# Side-chain replacements in a nanobody against a Puppervirus helix-turn-helix protein

The nanobody covered a largely helical surface on a helix-turn-helix DNA binding domain protein from Puppervirus. This surface brought together an early helix, the end of a central helix with its adjoining loop, and the C-terminal helix, mixing alanines and leucines with a tyrosine and several charged residues.

Target sequence: MTPPRARTTDPETSHFAAPDNPTRLAQRLALLRAYRGSSRPLCDADAAARAGLTSEDGAWKRCSDLRAEGLVEFVLDSHGHALKVGGPRGRLVRISRITAAGRAYLRGR

Starting nanobody sequence: QVQLVESGGGLVQAGGSLRLSCVVSGSISSKYLIGWYRQAPGKQRELVAAIFSSGFIDYVDSVKGRFTISKDNAKKTVYLQMNSLKPEDTADYFCNLGGLGGTEREVWGQGTQVTVSS

Computed backbone of the complex, before any changes:
């Protein structure tokens, strides 16, 4: 698997309008809807599969972005650490759920 | 307590421009979503544009290329620059802070009216 390529277009000032990326927007919405439509928390791979995204789409980056923005969150154990469960390929994985903010954003979209 | 105050609305002829401001007072989470919404009489409130704490921006198709959302962190202000205005842009425009942090409740401003005449 080749490493994903980073997109480096970021706003540099508080007045700079951030670039519009229609593909990235579509991927973020598809992932967010996948989390909303699931009755259980999802690992990134399962969210990506439900959203129709592959590893070459950078789905893990999009899931990470959604967590950094507060639209989804890791499920935590009783000690406040990200809960790990058995995932694809027999490895422990973290799982995430949509937040109230993520649900509200989708309602307005 | 967080408050949002919009300003910049008014009456403008089609093809004109307006800049809306949303001033945020109070403490907010480092993870946030601030959006501009609009509501025409008898219609549901709809998203126009949103800016995330990451800097990512979402525009609805009807305003792409005409409206620009931006922020000034020092002034705690989010702007909506509206160019090439059309009569269908006539609405009450609201700023919204998504429900993050401990309350999970979103915060709305009181709105600013934009009227675009032909």

Residues were numbered sequentially along each chain, without an antibody numbering scheme. Every structure, and every gain, loss or lack of change described here, was estimated by computation rather than measured. Each variant was compared with the parent, meaning the best design up to that point.

## Valine in place of Gly55

Valine in place of the binder's Gly55, in CDR2, had a strongly negative predicted effect. The glycine had made no lasting contact with the target, yet the variant could not be placed reliably. Glycine permits backbone angles that branched residues resist, so the replacement may have distorted the loop.

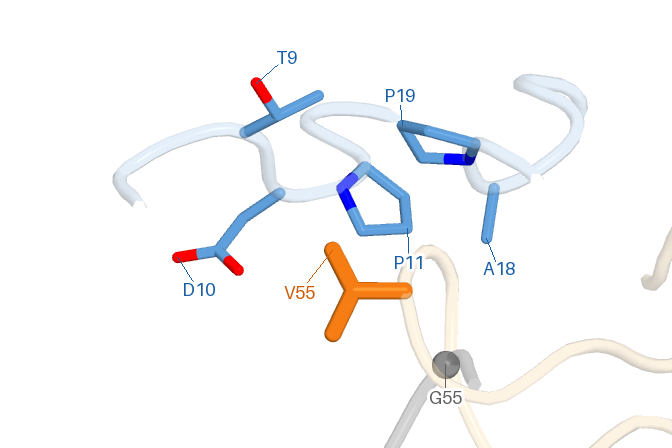
Valine in place of Gly55, overlaid on the parent's pose near target Ala18 and Pro19, with the old residue gray, the new one orange and the target blue. In every panel, a dashed line is a polar contact in that particular model; a bond that most other predictions lack is treated as absent in the text.

## Replacements at Lys31, Phe56, Ile57 and Gly99

With tyrosine in place of the binder's Lys31, aspartate in place of Phe56, valine in place of Ile57 and glutamate in place of Gly99, the predicted effect was very negative. In the parent, Lys31 had hydrogen-bonded to the backbone of target Arg67, Phe56 had lain against target Arg24, Leu25 and Arg28, and Ile57 and Gly99 had respectively met target Ala18 and grazed target Ala101. No dependable complex emerged, and no single replacement could be blamed.

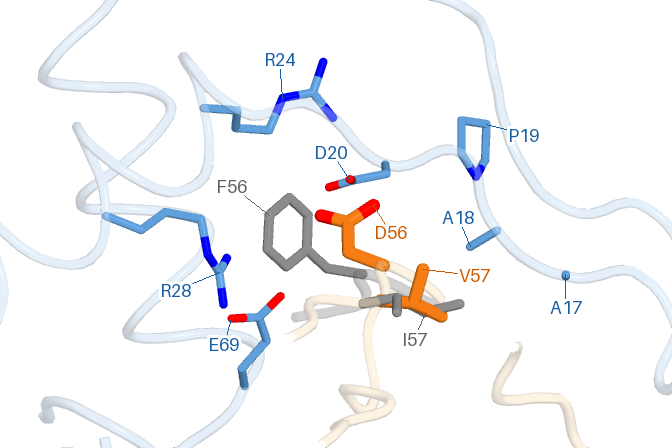
Aspartate and valine in place of Phe56 and Ile57, overlaid on the parent's pose near target Ala18, Arg24 and Arg28.

## Tyrosine in place of Phe56

Tyrosine in place of the binder's Phe56 gave a large negative effect in the prediction. One added hydroxyl left the binding arrangement uncertain. The original ring had rested among target Leu25, Arg24 and Arg28, a site that perhaps offered the hydroxyl neither room nor a hydrogen-bonding partner.

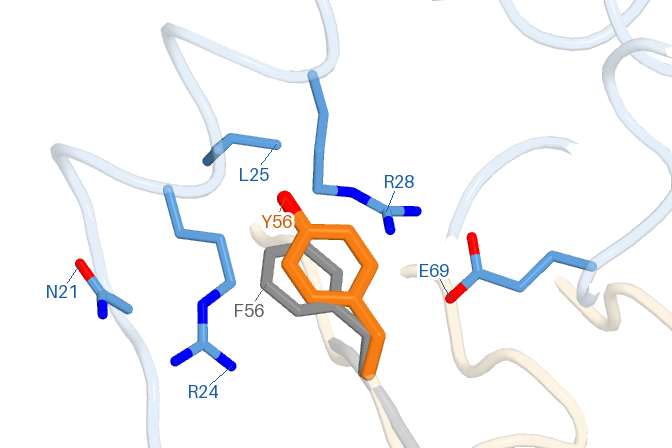
Tyrosine in place of Phe56, overlaid on the parent's pose beside target Arg24, Leu25 and Arg28.

## Replacements at Leu33, Gly98, Gly102 and Arg105

This variant carried valine in place of the binder's Leu33, leucine in place of Gly98, proline in place of Gly102 and serine in place of Arg105, and the predicted effect was strongly negative. Only Leu33, in CDR1, had held a steady contact, with target Tyr105. The variant had no credible placement, so the contributions could not be separated.

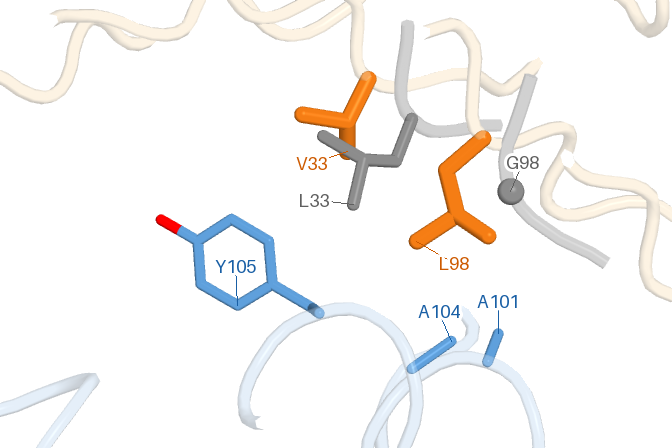
Leucine and valine in place of Gly98 and Leu33, with target Ala101, Ala104 and Tyr105.

## Aspartate in place of Glu106

For aspartate in place of the binder's Glu106, in CDR3, the predicted effect was sharply negative. Shortening the side chain by one carbon preserved its charge but left the complex poorly defined. The glutamate had only brushed target Ala104, too slight a contact to explain the result.

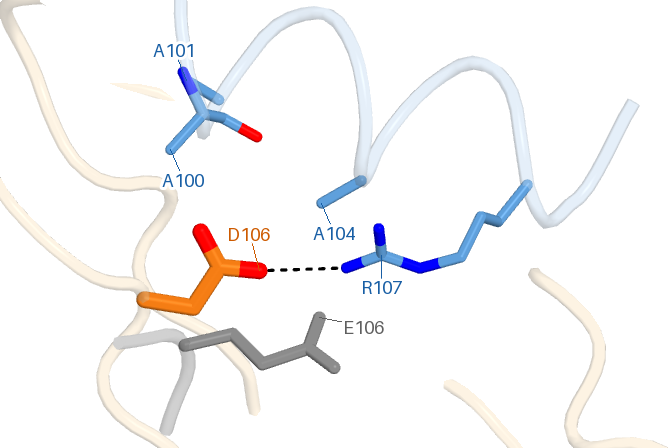
Aspartate in place of Glu106, near target Ala104 and Arg107.

## Leucine in place of Gly98

Leucine in place of the binder's Gly98, this time alone, had a positive predicted effect, and the variant became the parent. Where glycine had made no stable contact, leucine reached from CDR3 to target Ala101 and Ala104. Alanines leave a helix face open and nonpolar, which probably suited a larger hydrophobic partner.

The binder also shifted. Its Lys31 gained a hydrogen bond to the backbone of target Ala68, while its Ser54 stopped packing against target Glu69 and its Lys64 lost a salt bridge to target Asp20.

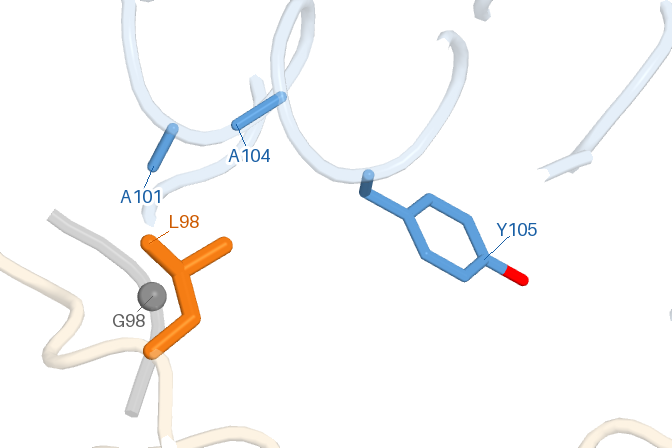
Leucine in place of Gly98, with target Ala101, Ala104 and Tyr105.

## Replacements at Leu33, Ile57, Leu98 and Glu104

Methionine in place of the binder's Leu33, threonine in place of Ile57, histidine in place of Leu98 and aspartate in place of Glu104 together had a heavily negative predicted effect. Leu33 had contacted target Tyr105, Ile57 had skimmed target Pro19 and Asp20, and Leu98 and Glu104 had both met target Ala101. The variant's position was unresolved. Polar histidine may have suited the alanines poorly, though it was not tested alone.

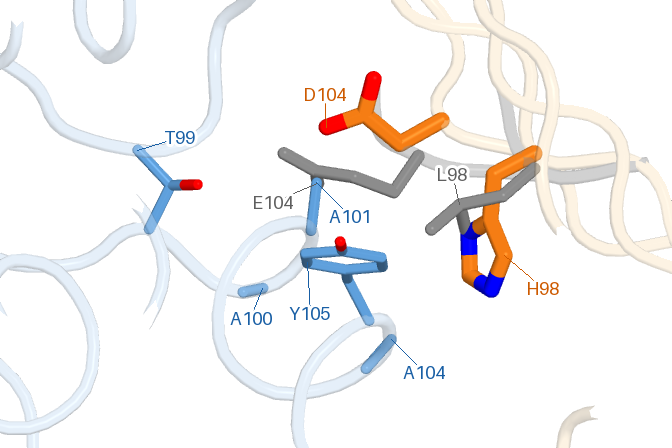
Histidine and aspartate in place of Leu98 and Glu104, overlaid on the parent's pose near target Ala101 and Ala104.

## Leucine in place of Phe56

The predicted effect of leucine in place of the binder's Phe56 was strongly negative. Although leucine kept the position hydrophobic, no trustworthy complex was obtained. Taken with the tyrosine variant, this suggested that target Arg24, Leu25 and Arg28 favored a flat, unsubstituted ring, which can lie along arginine side chains.

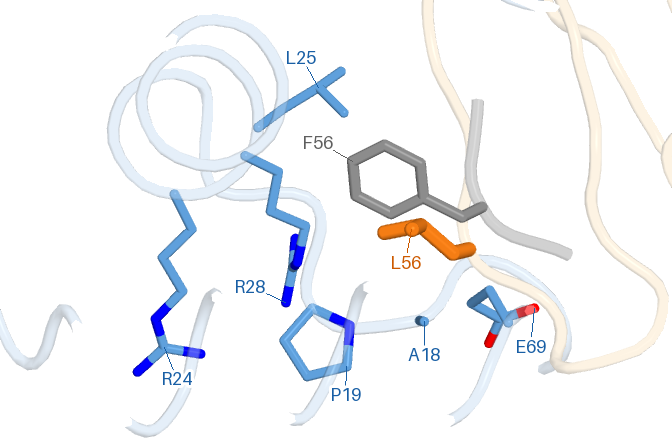
Leucine in place of Phe56, with target Arg24, Leu25 and Arg28.

## Aspartate in place of Phe52

Aspartate in place of the binder's Phe52, in CDR2, produced a large negative predicted effect. The ring had nestled against target Glu69, Leu71 and Tyr105, and without it the binder could not be positioned with confidence. Aspartate presumably removed nonpolar packing while bringing a like charge close to the target's glutamate.

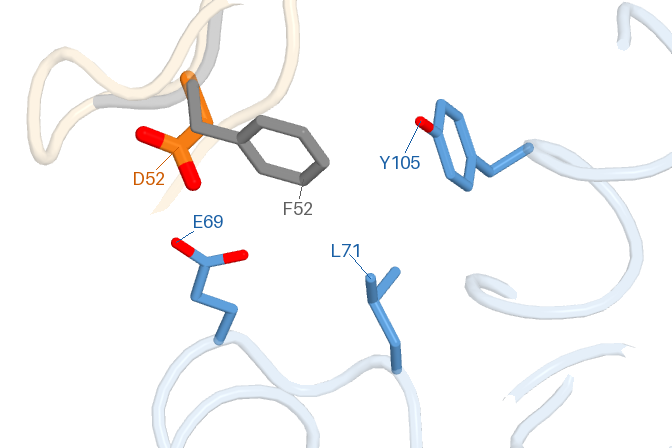
Aspartate in place of Phe52, overlaid on the parent's pose beside target Glu69, Leu71 and Tyr105.

## Phenylalanine in place of Glu104

With phenylalanine in place of the binder's Glu104, the predicted effect was positive, and this replacement was carried forward. The glutamate had packed only against target Ala101, whereas the ring spanned target Ala100, Ala101 and Ala104. A broad nonpolar group probably matched these methyl side chains better than a carboxylate had. Nearby, the binder's Glu106 formed a salt bridge with target Arg107.

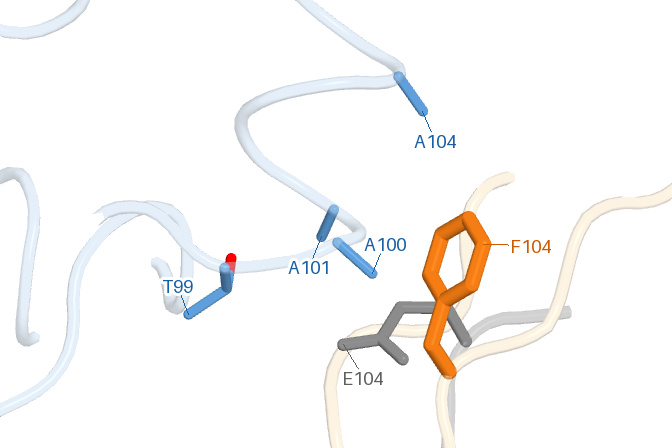
Phenylalanine in place of Glu104, with target Ala100, Ala101 and Ala104.

## Serine in place of Arg105

Serine in place of the binder's Arg105 was essentially neutral in the prediction, and the parent was retained. Neither side chain engaged the target consistently, which fitted a position outside the interface. A backbone hydrogen bond between framework Leu47 and target Gly108, also seen in the starting design, reappeared without evident benefit.

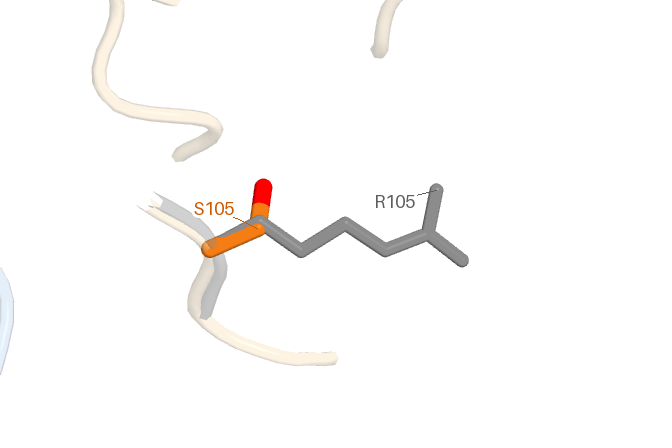
Serine in place of Arg105, with the parent overlaid on the variant's pose and no target residue close enough to draw.

## Phenylalanine in place of Gly55

Phenylalanine in place of the binder's Gly55 had a severely negative predicted effect. Like the glycine, the ring found no steady partner, although framework Tyr37 gained contact with target Gly108. The contacts did not account for the decline.

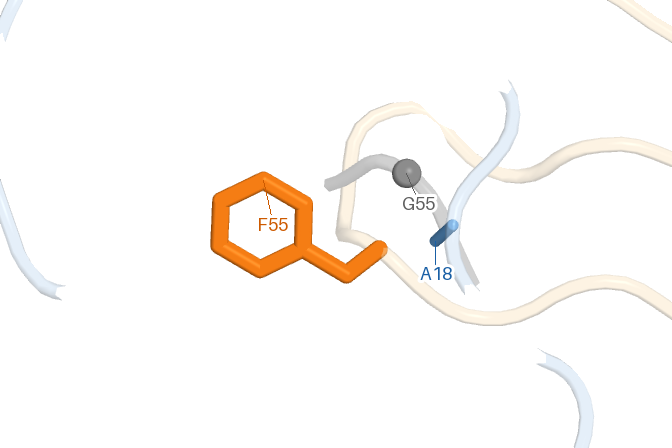
Phenylalanine in place of Gly55 near target Ala18, with the parent overlaid on the variant's pose.

## Replacements at Lys31, Phe56, Asp58 and Leu98

When arginine in place of the binder's Lys31, aspartate in place of Phe56, histidine in place of Asp58 and glutamine in place of Leu98 were combined, the predicted effect was strongly negative. Asp58 had hydrogen-bonded to target Tyr105 and formed a salt bridge with target Arg109, a pairing histidine could not reproduce. Lys31 had bonded to the backbone of target Ala68, and both Phe56 and Leu98 had supplied nonpolar packing. No reliable arrangement remained, and the cost could not be apportioned.

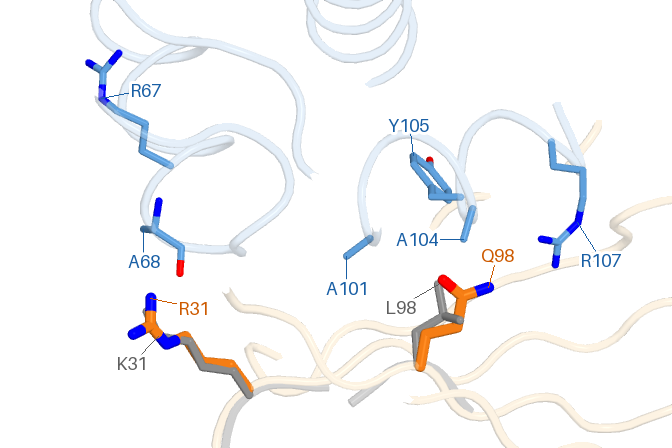
Glutamine and arginine in place of Leu98 and Lys31, overlaid on the parent's pose near target Ala68, Ala104 and Tyr105.

## Leucine in place of Gly55

For leucine in place of the binder's Gly55, the predicted effect was very negative. The new side chain merely grazed target Ala17 and Ala18, where glycine had had no regular contact. Valine, phenylalanine and leucine had now all fared badly, suggesting that the loop needed glycine's flexibility or small size.

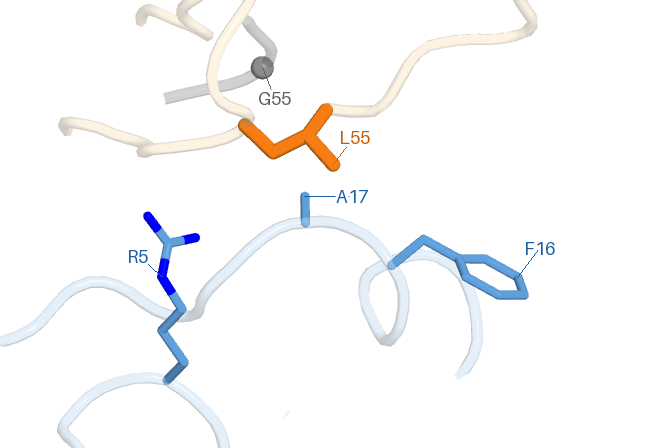
Leucine in place of Gly55, with target Arg5, Phe16 and Ala17.

## Aspartate in place of Phe104

Aspartate in place of the binder's Phe104 had a negative predicted effect. The ring's coverage of target Ala100, Ala101 and Ala104 shrank to a faint touch on Ala100, and the salt bridge from binder Glu106 to target Arg107 disappeared. Binder Leu98 exchanged target Tyr105 for Ala101, and binder Leu47 regained its bond to target Gly108. Both acidic residues had thus trailed phenylalanine, consistent with a nonpolar site.

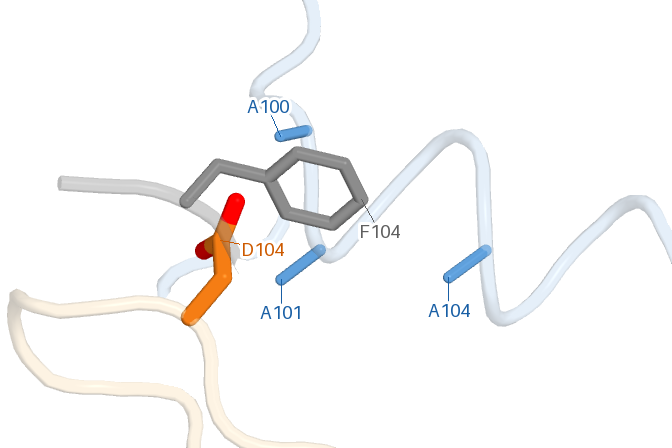
Aspartate in place of Phe104, with target Ala100, Ala101 and Ala104.

## Replacements at Lys31, Tyr32, Leu33 and Gly102

Isoleucine in place of the binder's Lys31, alanine in place of Tyr32, valine in place of Leu33 and proline in place of Gly102 together had a positive predicted effect and were kept. Isoleucine gave up the hydrogen bond to target Ala68, and valine traded packing against target Tyr105 for a light touch on Leu71. Alanine brushed target Glu69, Leu71 and Ala101, where tyrosine had made no steady contact, and position 102 still made none.

Elsewhere, binder Tyr37 and Leu47 engaged target Gly108, and binder Ser54 again packed against target Glu69. Smaller CDR1 side chains may have let the binder settle better, but no replacement was isolated. The valine and proline had also appeared in a strongly negative variant, so their value apparently depended on context.

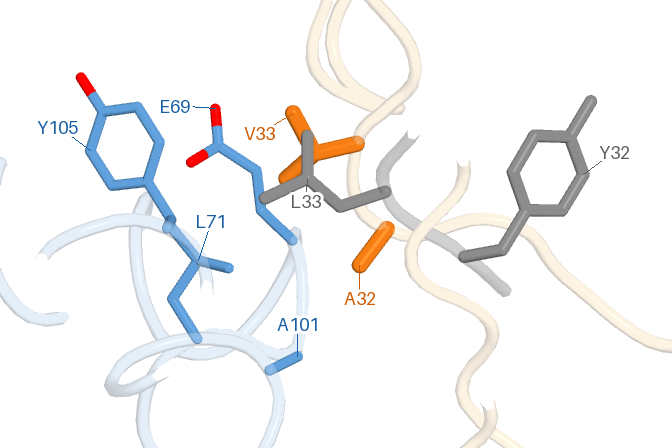
Alanine and valine in place of Tyr32 and Leu33, with target Glu69, Leu71, Ala101 and Tyr105.

## The resulting design and the target's preferences

This last variant was the best overall, combining Ile31, Ala32, Val33, Leu98, Pro102 and Phe104. Its interface was modelled with confidence, and the predicted effect relative to the start was strongly positive.

Final nanobody sequence: QVQLVESGGGLVQAGGSLRLSCVVSGSISSIAVIGWYRQAPGKQRELVAAIFSSGFIDYVDSVKGRFTISKDNAKKTVYLQMNSLKPEDTADYFCNLLGLGPTFREVWGQGTQVTVSS

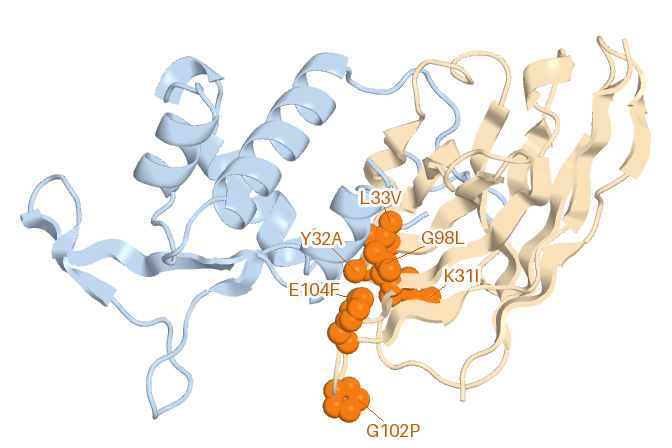
The final complex, with the target pale blue, the binder pale orange and side chains that differ from the start as orange spheres.

The predictions favored nonpolar coverage of the target's C-terminal helix, with binder Leu98 against Ala101, Ala104 and Tyr105, and binder Phe104 over Ala100, Ala101 and Ala104. In CDR2 they favored phenylalanine at position 52, against target Glu69, Leu71 and Tyr105, and at position 56, against target Arg24, Leu25 and Arg28.

Polar contacts accompanied this packing: binder Ser54 with target Glu69, binder Asp58 with target Tyr105 and Arg109, and binder Glu106 with target Arg107. Binder Tyr37 and Leu47 met target Gly108, and binder Leu100 met target Gly70. Of these binder residues, only Glu106 was replaced alone.

The predictions argued against acidic residues at binder positions 52 and 104, hydrophobic side chains in place of Gly55, and even conservative replacements such as tyrosine or leucine at 56 and aspartate at 106.